Tuning a nanobody against a RelE/ParE family toxin

The target was a type II toxin-antitoxin system RelE/ParE family toxin from Cyanobacteriota: MPHRSRRWRKRFDCGHRGFGKYCHCCAVREMRRQAKAVQRKASREERSQQKRFNGFDLSMLPKAMIKKAKSILGKLTQGVHPGALGGKQFQFDRNLMRIPIGYRHRLLCRRKDDGIEPVELMTHEDYNSISHNTRR

The starting binder was a nanobody (VHH) of 117 residues: QVQLVESGGGLVQSGDSLRLSCTASGRTAVPGNMGWYRQAPGKRRELVADINRGGDTNYADSVKGRFTISRDNTKDTVYLQMNSLKPEDTAVYYCNALRLIGKEQYWGKGTQVTVSS

Folding the sequences together gives this model.
Amino acid sequence: MPHRSRRWRKRFDCGHRGFGKYCHCCAVREMRRQAKAVQRKASREERSQQKRFNGFDLSMLPKAMIKKAKSILGKLTQGVHPGALGGKQFQFDRNLMRIPIGYRHRLLCRRKDDGIEPVELMTHEDYNSISHNTRR
Amino acid sequence: QVQLVESGGGLVQSGDSLRLSCTASGRTAVPGNMGWYRQAPGKRRELVADINRGGDTNYADSVKGRFTISRDNTKDTVYLQMNSLKPEDTAVYYCNALRLIGKEQYWGKGTQVTVSS
């Protein structure tokens, strides 16, 4: 004798009617919710990655300056000398250089045996602190 | 995080020399001013010598002419050459570094220097 639940549409706990072991409507909603969650996670990771480059957190920069910072960092990796990027050496230590990124930021770089290492993104206040911290 | 690692301490006799070294290690560590402090038992920690990144030096009066501070900025290392050591130089010697950007300071664990008569 067949199980007669197939003759009659049954009411699931969610209130919908249908056949089978589970509500198809709620299953579709659950799959859509899970897909949206996956989409949101992927979008969050993409935005975070857009503001990072070579281990640098660029999130403090305006959007236009993030693109410029990535370009400068990429060129440094390719061996372009900081001087070609508008960089200048410090008078107190010729192994330290700064490269402008717009008007309000500079990239601190240092010369090492194996090339030029980008060190830190500086604000105007950070730049001023260097003079104070090296004065004696 | 920046860590300072000292080396070169030990037990010596009066009149001997020692050379201390201190290296800054850690990611993105660029030290500004670096220096040496010392603390004998029951006394306050006192400045021995410091040096800025440009090479300008400053010494405590008690060590002038006997101690020489120097640095190698490519290795982030500071040195203290201690000549004509006296028993009163006996102390734990601590490396200190000021971060180039900002106001942070870092301290080493210290290295013992003992000068016997």
């Amino acid at each position: 004798m067949p199980h007669r639940s197939r003759r009659w549409r049954k009411r699931f706990d969610c209130g919908h009617r249908g056949f089978g072991k589970y509500c198809h409507c709620c299953a579709v909603r659950e799959m859509r919710r899970q897909a949206k969650a996956v989409q949101r996670k992927a979008s969050r990771e993409e935005r975070s990655q857009q503001k990072r480059f070579n281990g640098f957190d660029l999130s403090m920069l305006p959007k236009a300056m993030i693109k410029k910072a990535k370009s400068i960092l990429g060129k440094l990796t390719q061996g372009v000398h900081p001087g070609a990027l508008g960089g200048k050496q410090f008078q107190f230590d010729r192994n330290l250089m700064r490269i402008p990124i717009g008007y309000r930021h500079r990239l601190l770089c240092r010369r090492k045996d194996d090339g030029i290492e980008p060190v830190e993104l500086m604000t105007h206040e950070d730049y001023n602190s260097i003079s104070h911290n090296t004065r004696r | 995080q920046v860590q300072l690692v000292e080396s070169g301490g030990g037990l010596v006799q009066s009149g001997d020399s020692l050379r201390l070294s201190c290296t800054a290690s850690g990611r993105t560590a660029v030290p500004g001013n670096m220096g040496w402090y010392r603390q004998a038992p029951g006394k306050r920690r006192e400045l021995v010598a410091d040096i800025n990144r440009g090479g300008d030096t400053n010494y405590a009066d008690s060590v002038k002419g006997r101690f020489t501070i120097s640095r190698d900025n490519t290795k982030d290392t500071v040195y203290l050459q201690m000549n004509s050591l006296k028993p009163e130089d006996t102390a734990v010697y601590y490396c200190n570094a000021l971060r180039l950007i900002g106001k942070e300071q870092y301290w080493g664990k210290g290295t013992q220097v003992t000068v016997s008569s």

The site on the toxin combined strand residues (Leu96, Leu108, Arg110, Val119, Glu120, Met122), a helical stretch from Glu125 to Thr134, and loop residues including Phe92, Asp93 and Arg136. In the starting model, the nanobody's CDR3 lay against the helix and Glu120, CDR1 rested on the strands, and CDR2 reached the loops. Numbering is sequential along each chain and follows no antibody scheme.

Every structure and every binding outcome here came from computation, and none was measured. Each mutant was built on, and compared with, the best design up to that point, which I call the reference.

1. Applied to the starting binder, D56G with L100K was predicted to be highly detrimental to binding. Binder Asp56, in CDR2, had rested against target Arg136. Binder Leu100, in CDR3, had packed against target Ile130 and made a backbone hydrogen bond to Asn133. The mutant could not be placed reliably, so there were no new contacts to inspect. A charge in a hydrophobic spot was a plausible cause, but the loss of the Asp56 side chain may also have mattered. The starting design remained the reference.

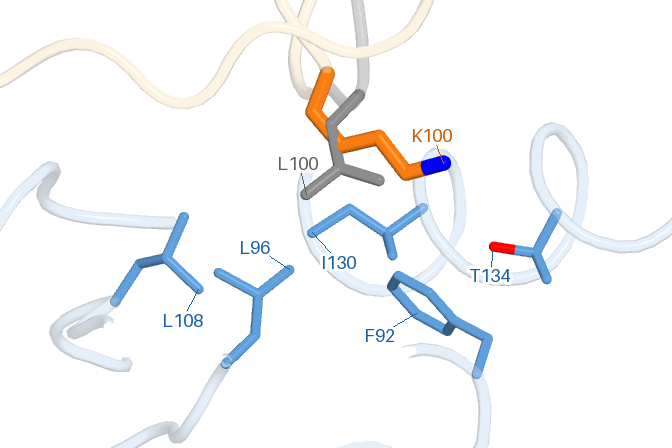
L100K near target Phe92, Leu96, Leu108 and Ile130, with the old side chain in gray, the new one in orange and target residues in blue. These views use one predicted model apiece and draw its polar contacts as dashes; only those that persist from model to model count as bonds in the text.

2. With L100E and G102V, both in CDR3, predicted binding went sharply down. Binder Gly102 had hydrogen-bonded through its backbone to target Ser129 and Asn133, close to where Leu100 met the helix. No trustworthy pose emerged for the mutant. Glutamate is costly to bury, and valine restricts a backbone that glycine leaves free, so either replacement could have been responsible. Neither was kept.

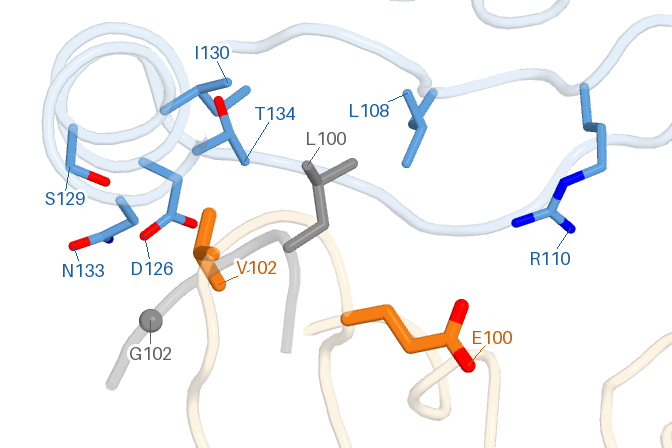
L100E and G102V beside target Asp126, Ser129, Ile130 and Asn133.

3. L98V appeared to have essentially no effect on modelled binding. Binder Leu98, in CDR3, had leaned on target Asn133, whereas the shorter valine found no consistent partner. Elsewhere, binder Asn73 gained packing against target Asp93, and binder Asn52 lost its hydrogen bond to the backbone of target Thr134. Either the leucine contact was worth little or these shifts balanced out. The reference kept Leu98.

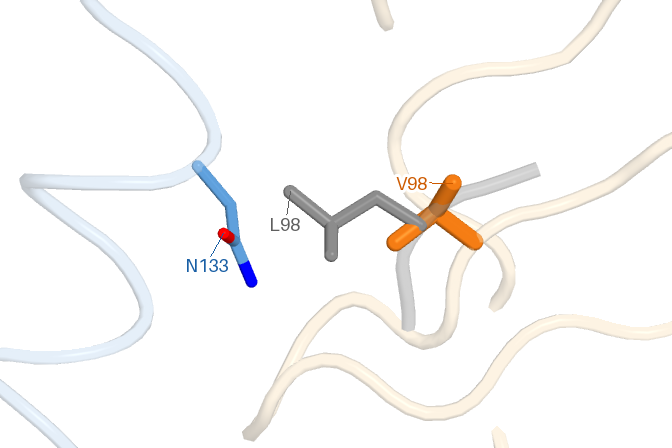
L98V next to target Asn133.

4. L100T was flagged for a predicted loss of affinity. Binder Thr100 still touched target Ile130 and retained the backbone hydrogen bond to Asn133, while binder Ile101 even picked up target Leu108. The contacts alone therefore did not explain the drop. My inference is that a smaller, partly polar side chain covered this hydrophobic surface less well than leucine. The replacement was dropped.

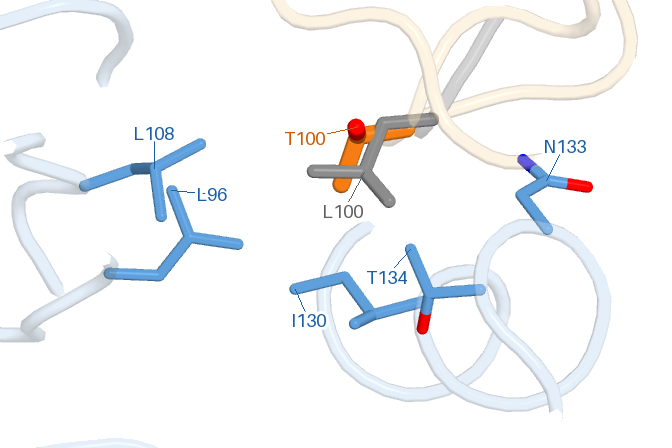
L100T among target Leu96, Leu108, Ile130 and Asn133.

5. In this binder, R99Y with I101T was predicted to be very damaging to binding. In CDR3, Arg99 had formed a salt bridge with target Glu120 and a backbone hydrogen bond to Asn133. Binder Ile101 had sat against target Glu120, Met122, Asp126 and Ile130. The mutant had no dependable pose. It gave up a complementary charge and some hydrophobic surface at once, so I could not divide the blame. The reference was unchanged.

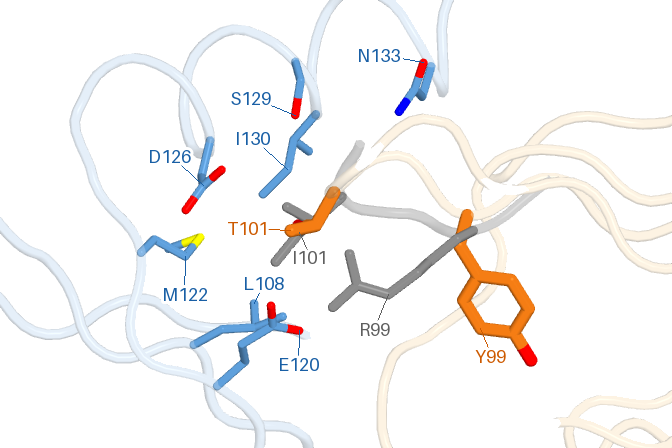
R99Y and I101T laid onto the earlier design's pose, near target Glu120, Met122, Asp126 and Ile130.

6. With V30I, computed binding went up. Binder Val30, in CDR1, had packed against target Leu96, Arg110 and Val119, and isoleucine kept the same partners. Its extra carbon probably filled the space over these strands more snugly. A backbone hydrogen bond also appeared between binder Thr57 and target Arg136. This mutant became the reference.

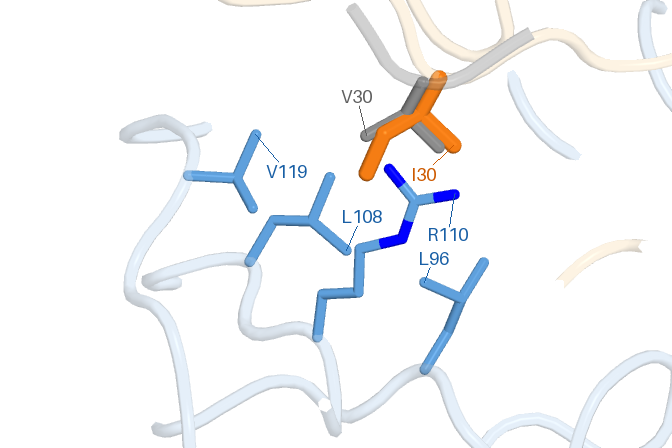
V30I against target Leu96, Leu108, Arg110 and Val119.

7. I101V with Q105D appeared to improve predicted binding greatly. Binder Val101 kept the isoleucine's contacts with target Glu120, Met122, Asp126 and Ile130, but no longer reached Leu108, which Ile101 touched in the reference. Position 105, further along CDR3, made no lasting contact as either glutamine or aspartate. The smaller valine may have let the loop settle better, or the added negative charge may have suited this basic toxin from a distance. Neither replacement was tested alone, and both went into the new reference.

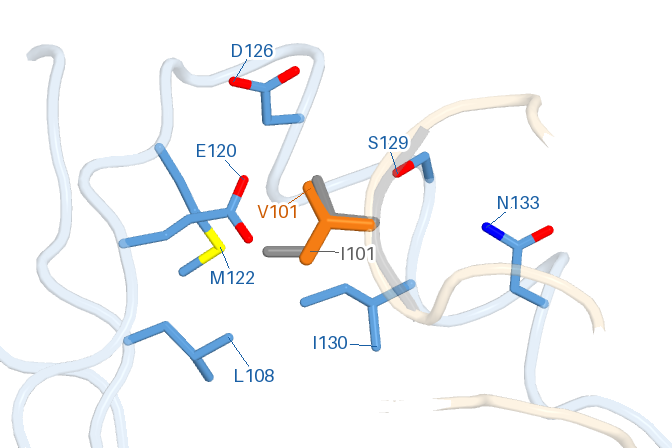
I101V with target Leu108, Glu120, Met122, Asp126 and Ile130.

8. N52T was flagged for a predicted gain in affinity. Both asparagine and threonine at this CDR2 position only grazed target Thr134, Arg135 and Arg136. Binder Arg53 lost its packing against target Asp93, as did binder Asp56 against target Arg136, so the contacts offered no clear reason for the gain. A beta-branched residue may have steadied the local backbone, although that is a guess. Thr52 joined the reference.

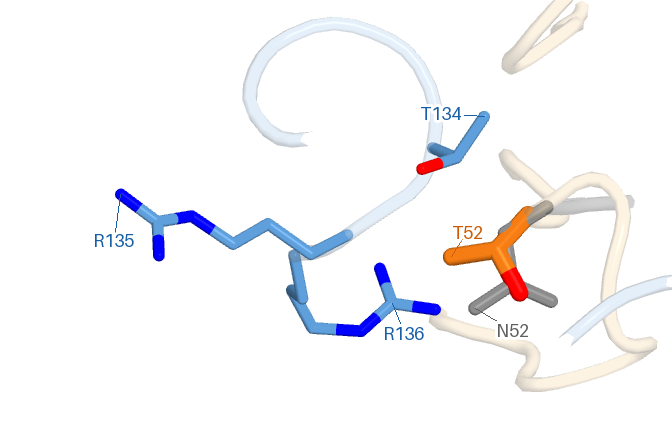
N52T alongside target Thr134, Arg135 and Arg136.

9. Applied to that reference, D50S was predicted to be neutral for binding. Binder Asp50, in CDR2, had formed a salt bridge with target Arg136, and serine made no stable contact in its place. However, binder Asp56 now packed against Arg136 and formed its own salt bridge with it. The neighboring carboxylate seemed to have taken over the job. With no net gain, Asp50 stayed.

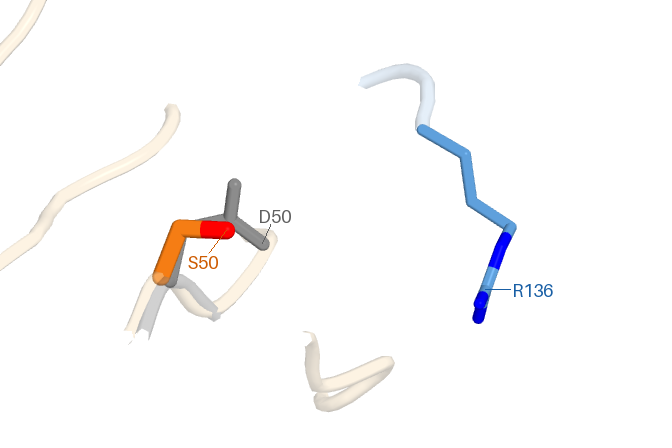
D50S next to target Arg136.

10. With V101P and K103R, modelled binding fell steeply. Binder Val101 had occupied the patch around target Met122 and Ile130, while binder Lys103, also in CDR3, had only brushed target Glu125. The mutant's placement was too uncertain to read contacts from. I would suspect the proline, which removes a backbone NH and constrains a closely engaged loop, but the pair did not isolate it. Both were discarded.

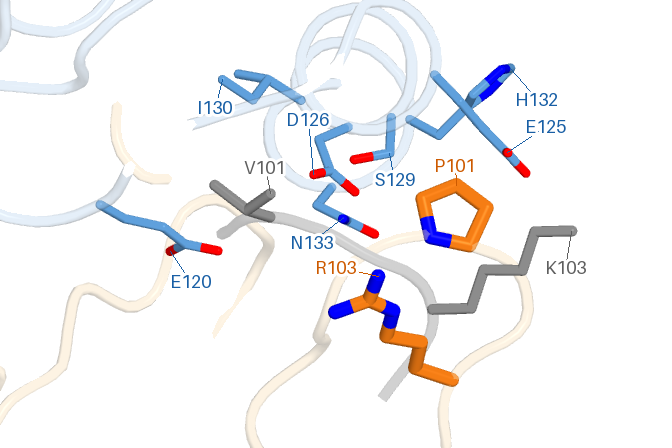
V101P and K103R laid onto the earlier design's pose, near target Glu120, Glu125, Asp126 and Ile130.

11. G102R appeared to impair binding in the prediction. Binder Arg102 kept the backbone hydrogen bonds to target Ser129 and Asn133, added salt bridges to Glu120 and Asp126, and packed against Asp126. Binder Thr57 and Lys103 also gained contacts, with target Arg136 and His132 respectively. None of that accounted for a loss. Perhaps desolvating and ordering the arginine cost more than it returned, or the loop preferred glycine's backbone freedom. The reference kept Gly102.

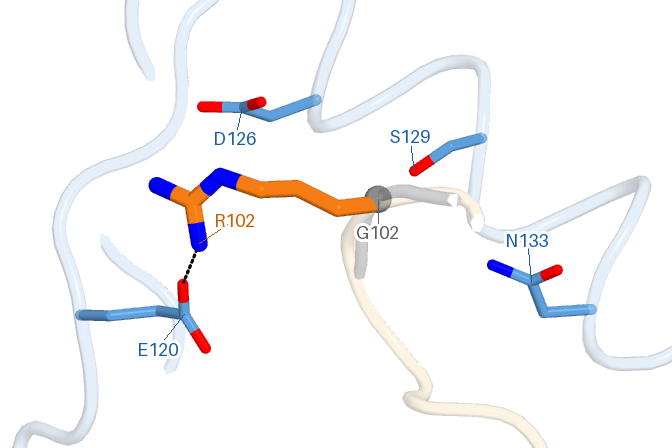
G102R with target Glu120, Asp126, Ser129 and Asn133.

12. L98E was flagged for a drop in computed affinity. Binder Leu98 had packed against target Asn133, and glutamate hardly touched it. Since valine had given up that contact without penalty in an earlier reference, lost packing was probably not the whole story. A charged group at this spot seemed the likelier problem. The replacement was not kept.

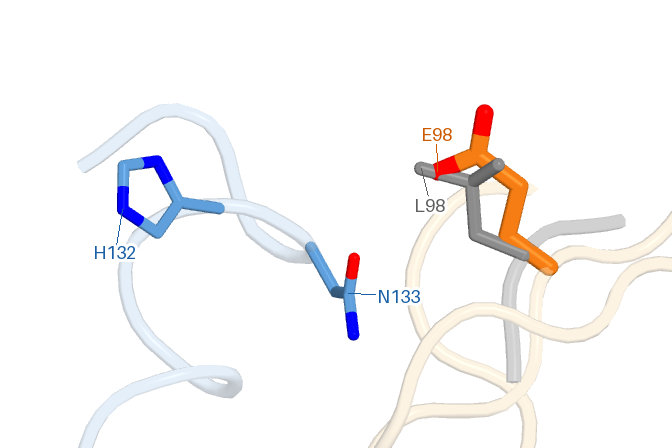
L98E near target His132 and Asn133.

13. In this binder, T28S was predicted to make little difference to binding. Thr28, in CDR1, had made only glancing contact with target Val119 and Glu120, and serine retained just a light touch on Val119. Removing a methyl group at the rim of the interface apparently cost little. The reference stayed as it was.

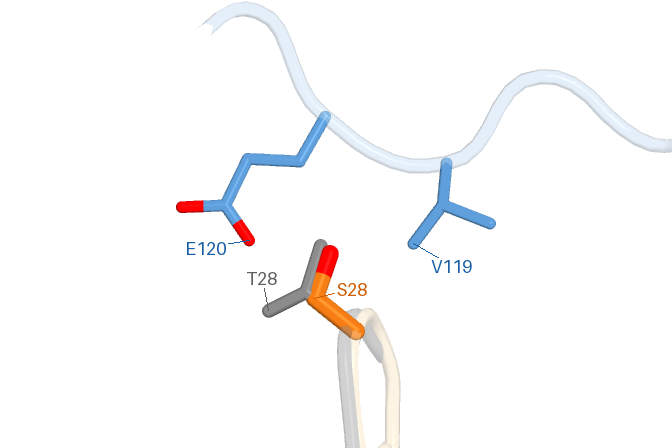
T28S beside target Val119 and Glu120.

14. With L100Q, predicted binding went down a long way. Binder Leu100 had packed against target Phe92 and Ile130 in this reference. Glutamine kept both neighbors and hydrogen-bonded to target Asn133 and the backbone of Ile130. Meanwhile, binder Asn33 in CDR1 lost its hydrogen bonds to the backbone of target Asn133 and Arg135, along with its packing against Thr134. As with threonine, a polar group seemed a poor substitute for leucine, and here it apparently disturbed the neighboring loop too. Leu100 was retained.

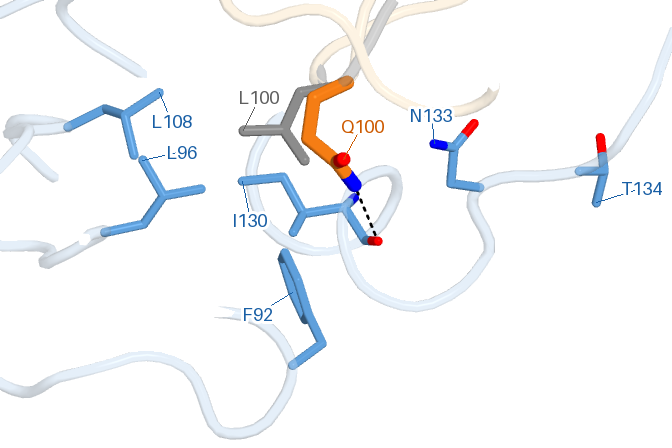
L100Q among target Phe92, Leu96, Ile130, Asn133 and Thr134.

15. L98K with V101I appeared to weaken modelled binding. Binder Lys98 still lay against target Asn133, and Ile101 had the same partners as valine, so the contacts gave no explanation. Binder Thr57 even gained a backbone hydrogen bond to target Arg136. The result fitted a penalty for charge at position 98, a preference for valine at 101, or both. Neither replacement was carried forward.

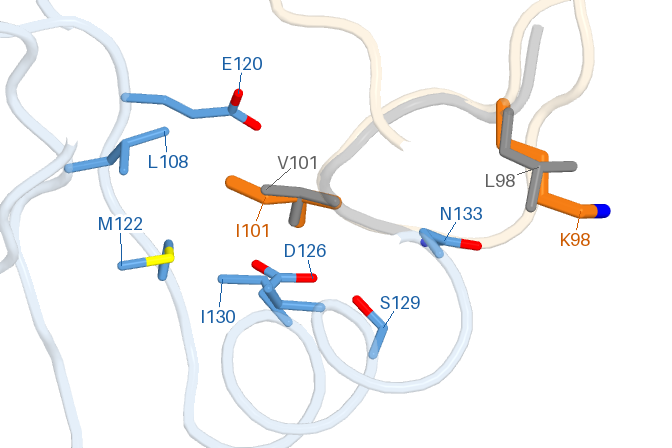
L98K and V101I with target Glu120, Met122, Asp126, Ile130 and Asn133.

16. I30F with G32N was flagged for a large predicted loss of affinity. In CDR1, Ile30 had rested on target Leu96, Arg110 and Val119, while binder Gly32 had just skimmed target Asn133 and Thr134. The mutant yielded no convincing pose. The phenyl ring may have been too large for a space that suited isoleucine, or asparagine may have crowded or reshaped the loop. The reference was unchanged.

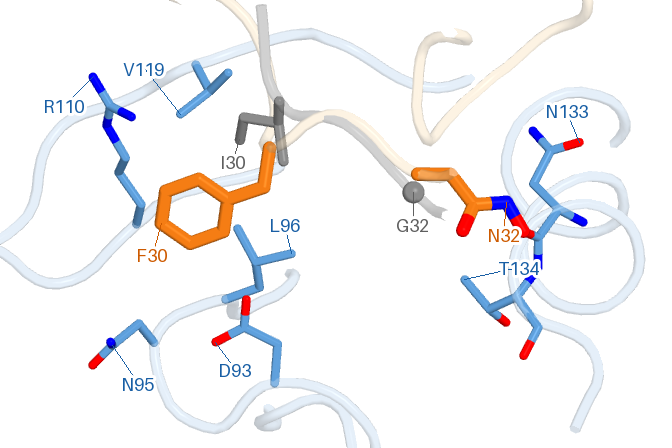
I30F and G32N near target Leu96, Arg110, Val119, Asn133 and Thr134.

17. Applied to the reference, R27Y with T57A was predicted to be roughly neutral for binding. Binder position 27, in CDR1, traded a faint contact with target Gly55 for an equally faint one with Val119. Binder position 57, in CDR2, lost its marginal contact with target Arg136. Both side chains seemed peripheral, and neither replacement was adopted.

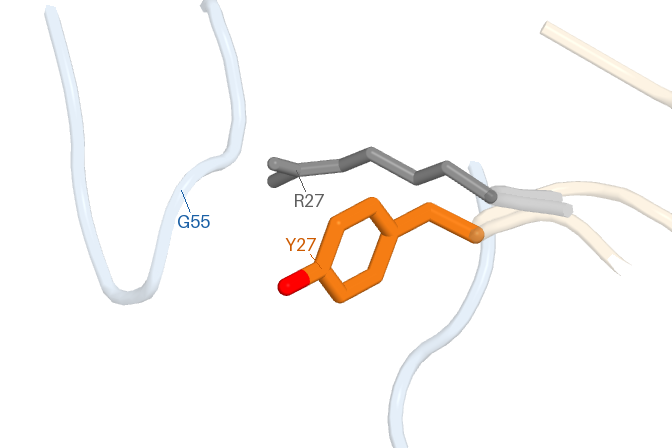
R27Y near target Gly55.

The best design overall was mutant 8, which carried V30I, N52T, I101V and Q105D. It had a confidently modelled interface and was predicted to bind far better than the starting nanobody.

Its sequence was: QVQLVESGGGLVQSGDSLRLSCTASGRTAIPGNMGWYRQAPGKRRELVADITRGGDTNYADSVKGRFTISRDNTKDTVYLQMNSLKPEDTAVYYCNALRLVGKEDYWGKGTQVTVSS

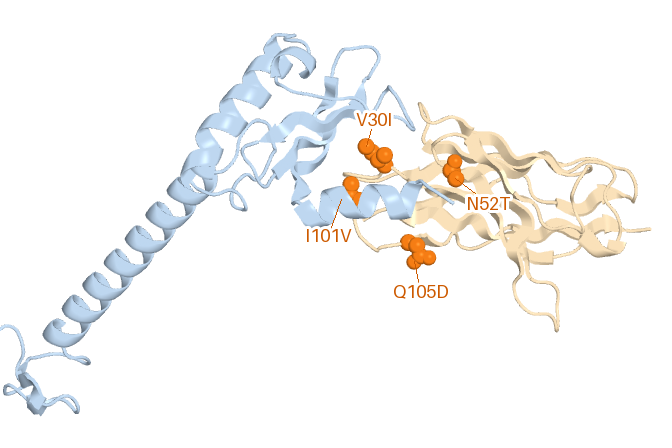
The whole final complex, with the target in pale blue, the binder in pale orange and the side chains that differ from the start as orange spheres.

For this target, the predictions favored a CDR3 that laid its backbone against the toxin's Ser129 and Asn133 and presented aliphatic side chains around Ile130. The clearest preference was for leucine at binder position 100, where polar replacements lost ground even when they added hydrogen bonds. Glycine was favored at 102 and an uncharged residue at 98. Val101 did best, although its benefit was never separated from that of Asp105. Outside CDR3, isoleucine was preferred at binder position 30, over the target's strands, and threonine at 52.

Around that core, the best model paired binder Arg99 with target Glu120, binder Arg53 with target Asp93, and framework Asp76 with target Arg110, though none of these pairs was tested alone. Binder Asn33 held the target's backbone near the end of the helix, and target Arg136 accepted an aspartate from either binder position 50 or 56. The predictions argued against polarity at binder position 100, charge at 98 and bulk at 102. On the weaker evidence of paired replacements, they also disfavored proline or threonine at 101 and an aromatic ring at 30.